# Designing a minibinder against Synechococcus peptide deformylase

The target was peptide deformylase from an unclassified Synechococcus.

Target sequence: MSIRSVLRIGHPSLRGRSTEIPDDWFGSQRLQTLIDDLFDTKSACSGAGIAAPQIGEPWRVFVLGMKHNPRYPEAPPLPERVVINPVFKAIGEESTTFWEGCLSVPGLRGEVKRSKYIHLQYQDQDGASHQEELEGFHARAIQHEVDHLDGVFFTDRLTRTVAFGFIDELQAHGLIP

Starting binder: QTAKEILEEKYNKSYDLIYKISGGNENTLKEFEQIYEEIKKEKDAEKAFRELKNAAELFIYSILYY

All structures and binding outcomes here were computed, and none was measured in an experiment.

## Helix 3 and the C-terminal tip

The first design changed binder Glu57 to Arg and Tyr66 to Leu, and its predicted affinity was much lower. Arg57 leaned more fully on the target's Phe137. Leu66 gave up tyrosine's backbone hydrogen bond to target Arg109 for bonds to Gly49 and Gly101, while binder Tyr61 lost its bond to the backbone of target Pro77. The binder may have been seated less favorably, but neither edit could be blamed alone.

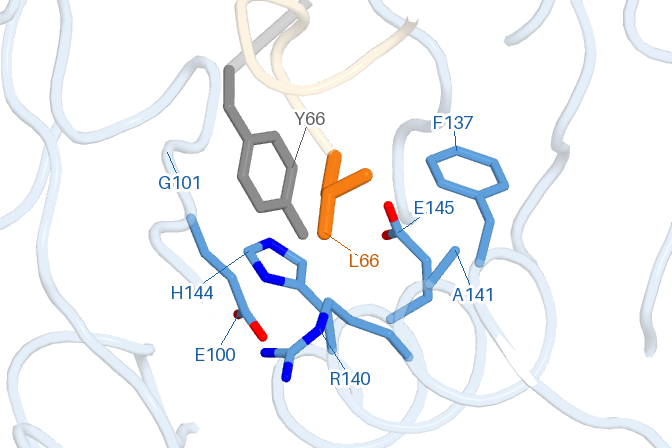
Tyr66 to Leu near target Glu100, Phe137 and His144, with the old binder laid onto the new pose, the old side chain gray, the new one orange and target residues blue. The close-ups each come from a single predicted structure, whose polar contacts are dashed; the text goes by what most predictions agree on, which may be fewer bonds.

Asn54 to Asp with Tyr61 to Phe left predicted affinity about the same. Asp54 replaced a hydrogen bond to the target's Glu135 with a close approach of like charges. Phe61 lost the bond to target Pro77 but kept the nonpolar contacts with Pro76, Pro77, Leu78 and Phe137. The starting binder remained the working design.

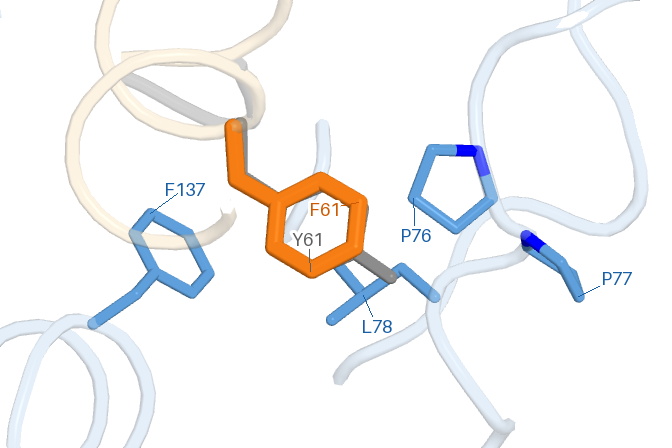
Tyr61 to Phe beside target Pro76, Pro77, Leu78 and Phe137.

Pairing Asn54 to His with Tyr61 to Phe gave a better predicted binder. Phe61 sat as in the previous design, and His54 rested against the target's Glu135. Since those two designs differed only at position 54, histidine was favored over aspartate, plausibly because it avoided charge repulsion. Both edits entered the working design.

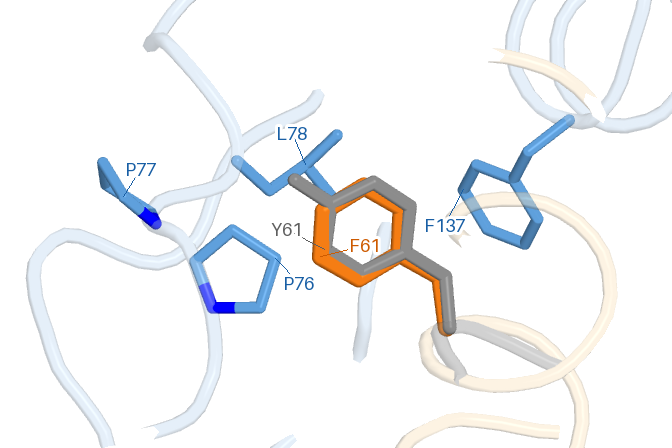
Tyr61 to Phe among target Pro76, Pro77, Leu78 and Phe137.

With Glu31 to Leu and Ser62 to Phe, predicted affinity was higher. Glu31, on helix 2, had made no lasting target contact, whereas leucine reached the target's Ile176 and Pro177. Ser62 had touched only target Phe98, but phenylalanine also met Trp99, Arg109, Ile176 and Pro177. Together they probably buried more nonpolar surface, and both were carried forward.

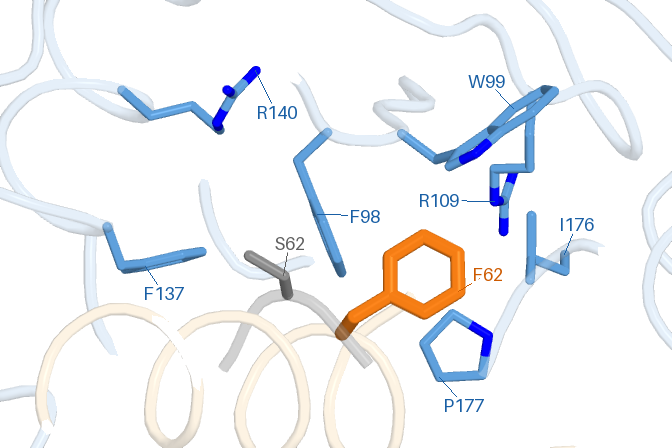
Ser62 to Phe with target Phe98, Trp99, Arg109, Ile176 and Pro177.

## The faces toward target Tyr72 and Phe98

Changing Lys47 to Ile and Leu64 to Ile made no clear difference to predicted affinity. Position 47 lost its salt bridge to the target's Glu94, while Ile64 lay against target Tyr72 as leucine had. The bridge seemed dispensable, and neither edit was kept.

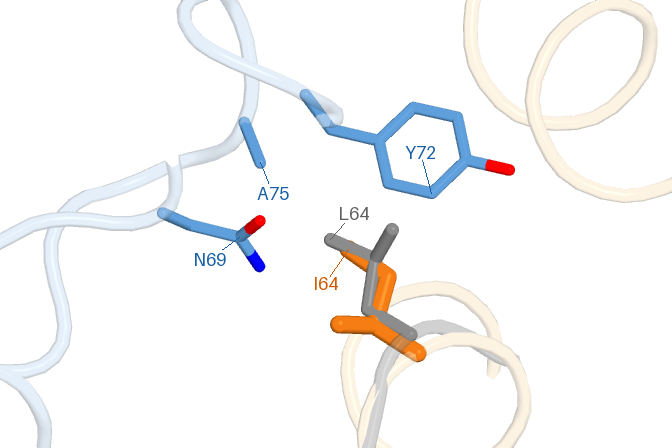
Leu64 to Ile near target Asn69, Tyr72 and Ala75.

Leu58 to Asp, on its own, was expected to be roughly neutral. Leucine had touched the target's Phe98 and Phe137, and aspartate kept only Phe98, while binder Phe61 gained target His138. A charge beside aromatic rings often carries a cost, and the contacts did not explain this tolerance. Leu58 stayed.

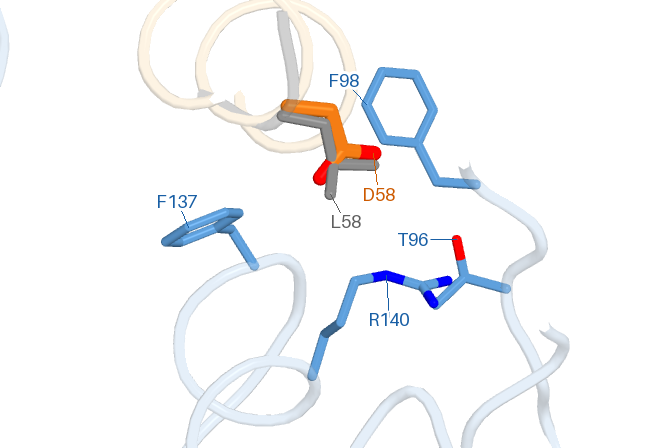
Leu58 to Asp near target Thr96, Phe98, Phe137 and Arg140.

The design with Phe59 to Tyr and Phe62 to Glu was expected to be a weaker binder. Tyr59 preserved the contacts with target Phe98 and Pro177. Glu62 formed a salt bridge to target Arg109 but let go of Trp99, Ile176 and Pro177. The ion pair may not have repaid the lost packing, though the added hydroxyl at 59 could also have mattered.

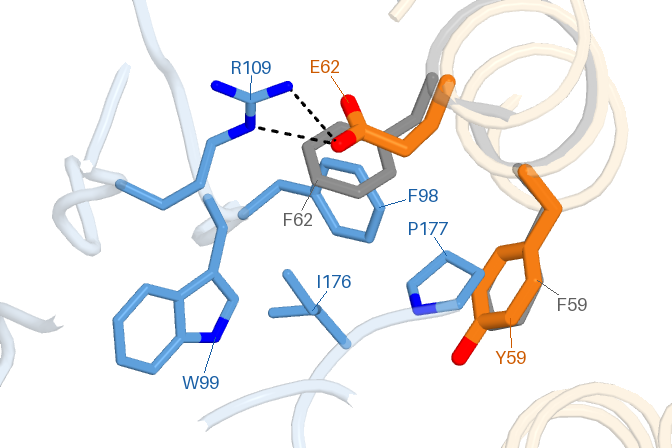
Phe62 to Glu and Phe59 to Tyr with target Phe98, Trp99, Arg109 and Pro177.

Glu51 to Met together with Leu64 to Glu produced a far poorer predicted binder. Glu51 had formed a salt bridge with the target's Lys116, despite lying near Glu94, and methionine found no stable partner. Glu64 only grazed target Asn69 and Tyr72, losing leucine's nonpolar fit against the ring. Either loss could have contributed.

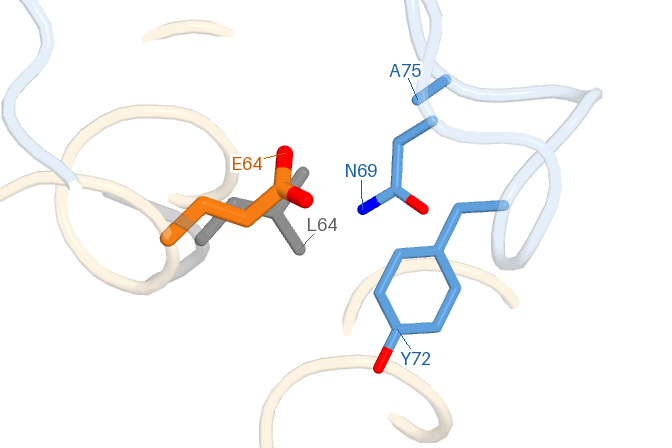
Leu64 to Glu beside target Asn69, Tyr72 and Ala75.

## Around target Pro76 and the binder's tail

Predicted affinity was lower with Glu57 to Asn and Phe59 to Tyr. Position 57 traded contact with the target's Pro76 for a hydrogen bond to the Phe137 backbone, and binder Arg50 lost target Tyr117 and Glu135. Tyr59 again matched phenylalanine's contacts. It had now appeared twice in weaker predicted binders, but never alone.

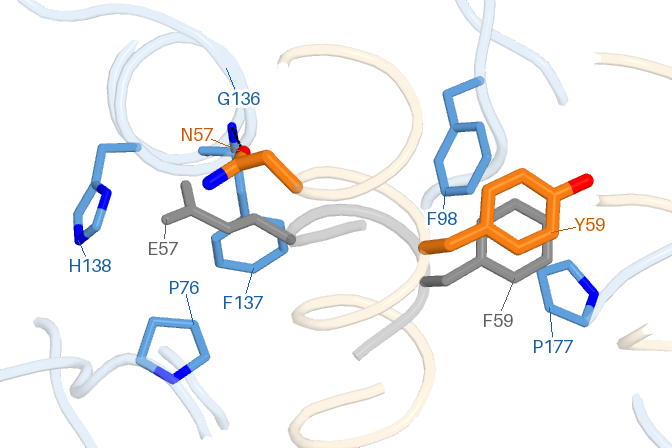
Phe59 to Tyr and Glu57 to Asn with target Pro76, Phe98, Phe137 and Pro177.

The single edit Phe61 to Ile was expected to hurt. The ring had spanned the target's Pro76, Pro77, Leu78 and Phe137, while isoleucine reached only Phe137. A shorter, branched side chain apparently could not cover this broad nonpolar patch, so Phe61 remained.

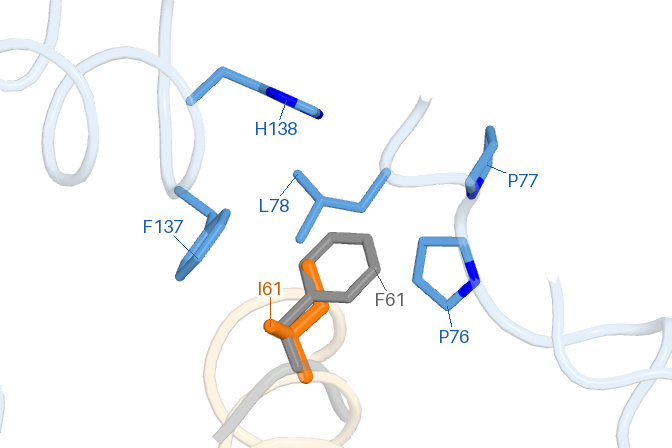
Phe61 to Ile near target Pro76, Pro77, Leu78 and Phe137.

Tyr66 to Asn was expected to help. In the working design, tyrosine had lain against the target's Ala48, Gly101 and Phe137, with a backbone bond to Arg109. Asparagine instead hydrogen-bonded to the backbone of target Cys45, paired backbone to backbone with Ser46, and touched Leu103. A compact polar residue likely suited these exposed backbone groups, and Asn66 joined the working design.

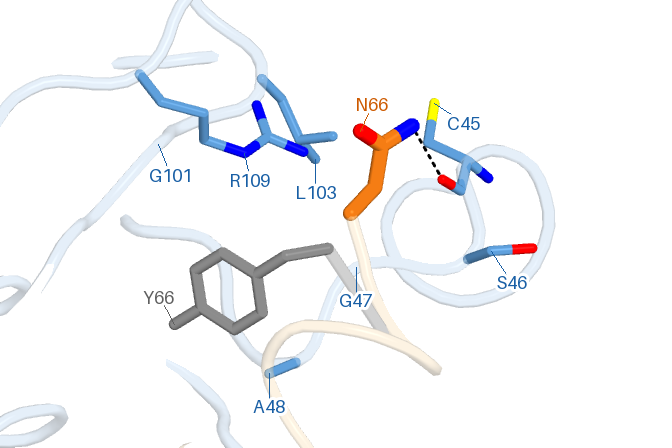
Tyr66 to Asn with target Cys45, Ser46, Ala48 and Leu103.

Leu17 to Thr plus Phe62 to Tyr made for a much weaker predicted binder. On helix 1, threonine scarcely reached the target's Glu74 and Ala75, which leucine had covered. Tyr62 added a hydrogen bond to target Arg109 but lost Ile176, and binder Ile63 came away from target Pro177. Packing loosened at separate sites, so the cause stayed ambiguous.

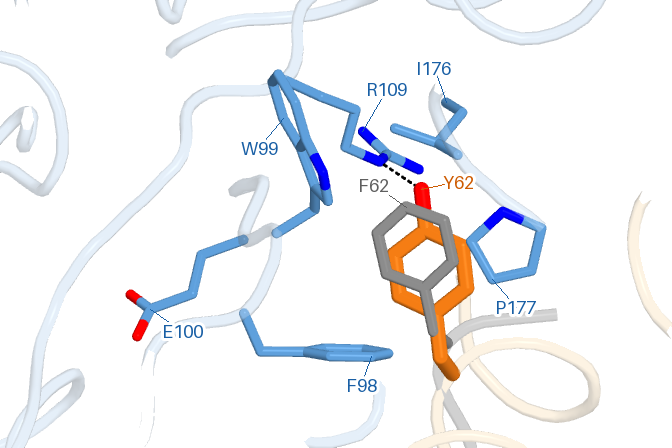
Phe62 to Tyr among target Phe98, Trp99, Arg109, Ile176 and Pro177.

## Helix 3 along target Lys116, Glu135 and Phe137

By itself, Glu51 to Trp was expected to hurt badly. Glutamate by now only brushed the target's Lys116, and tryptophan made no persistent contact. However, binder Arg50 and His54 both lost target Tyr117, and His54 also lost Lys116. Glu51 may have helped position this stretch of helix, perhaps through its attraction to the lysine.

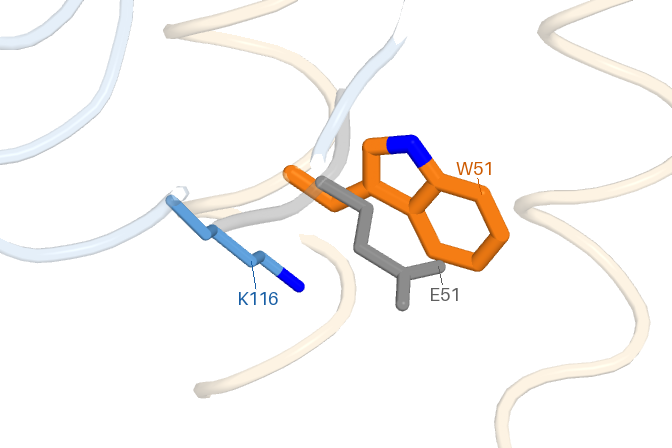
Glu51 to Trp near target Lys116.

His54 to Phe gave a poorer predicted binder. In the working design, histidine touched the target's Lys116, Tyr117 and Gly136 and had come to hydrogen-bond with Glu135. Phenylalanine picked up target Thr96 but lost Tyr117 and Glu135. The site seemed to prefer a ring that could also donate a hydrogen bond.

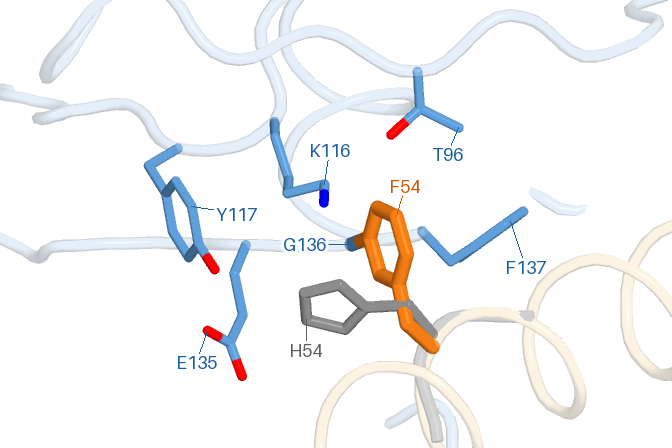
His54 to Phe with target Thr96, Lys116, Tyr117 and Glu135.

For Glu51 to Gln with Phe62 to Ile, predicted affinity was far lower. Gln51 had no regular partner, and binder Arg50 and His54 lost the same contacts as with Trp51, suggesting that bulk alone had not been the problem. Ile62 gained a backbone bond to target Arg109 but no longer reached Ile176. Both edits may have played a part.

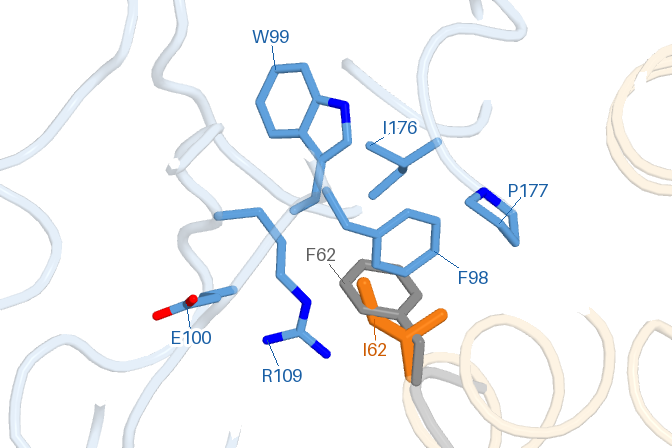
Phe62 to Ile beside target Phe98, Trp99, Arg109 and Ile176.

Combining Arg50 to His with Phe61 to Tyr was expected to yield a much weaker binder. His50 replaced arginine's salt bridge to the target's Glu135 with a hydrogen bond and lost Tyr117. Tyr61 kept its packing and added bonds to the backbone of target Pro76 and Pro77. Meanwhile, binder His54 lost target Lys116 and Tyr117, and Asn66 lost its bond to Cys45. Those losses probably outweighed the new bonds, whichever edit caused them.

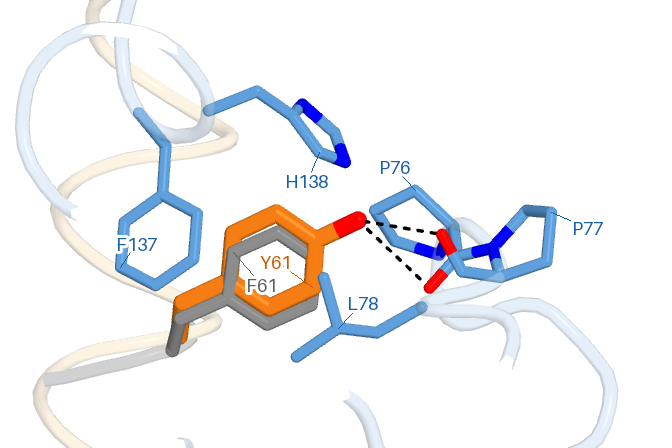
Phe61 to Tyr with target Pro76, Pro77, Leu78 and Phe137.

Glu57 to Asp left predicted affinity essentially unchanged. Glutamate had rested on the target's Pro76, whereas the shorter aspartate only skimmed Pro76 and Phe137. That contact appeared to matter little, and Glu57 was retained.

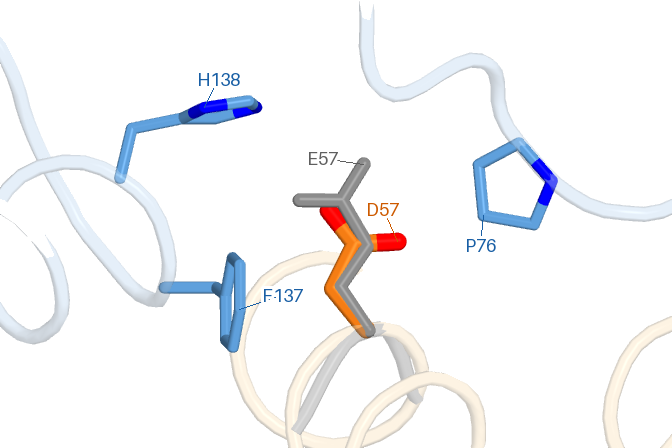
Glu57 to Asp near target Pro76, Phe137 and His138.

## The interface as a whole

The best design carried Glu31 to Leu, Asn54 to His, Tyr61 to Phe, Ser62 to Phe and Tyr66 to Asn. It was a far better predicted binder than the start, with a confidently modelled interface.

Final binder: QTAKEILEEKYNKSYDLIYKISGGNENTLKLFEQIYEEIKKEKDAEKAFRELKHAAELFIFFILYN

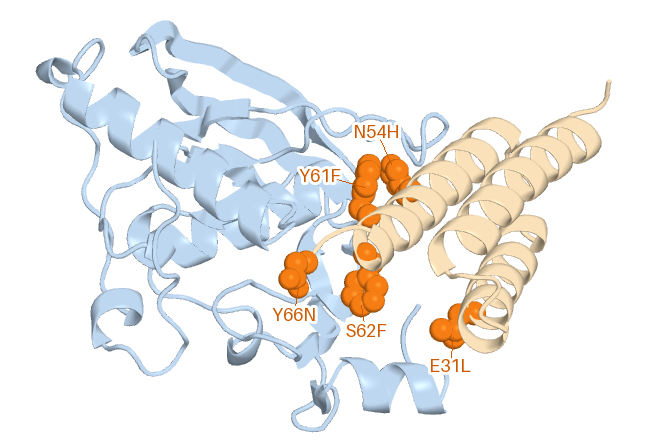
The whole final complex, with the target pale blue, the binder pale orange and the side chains that differ from the start as orange spheres.

The predictions favored a nonpolar center on helix 3. Binder Phe61 covered the target's Pro76, Leu78 and Phe137, and Phe62 spanned target Phe98, Trp99, Arg109, Ile176 and Pro177, alongside binder Leu31. Isoleucine at 61 lowered predicted affinity, as did every design replacing Phe62, though those all carried a second edit. Designs with polar replacements for Leu17 or Leu64, which faced the target's Tyr72 to Ala75 loop, also fared poorly, again with companion edits.

Around that center, the predictions favored specific polar groups: Arg50 and His54 facing target Glu135 and Tyr117, Glu51 near target Lys116, and a compact Asn66 bonding to the backbone of target Cys45 and Ser46. Lys47 and Leu58 tolerated the substitutions tried, as did Glu57 when it stayed acidic. The changes to avoid, by these predictions, were removing the acid at 51, putting an acid or a purely nonpolar ring at 54, and giving up broad packing for an extra hydrogen bond or salt bridge.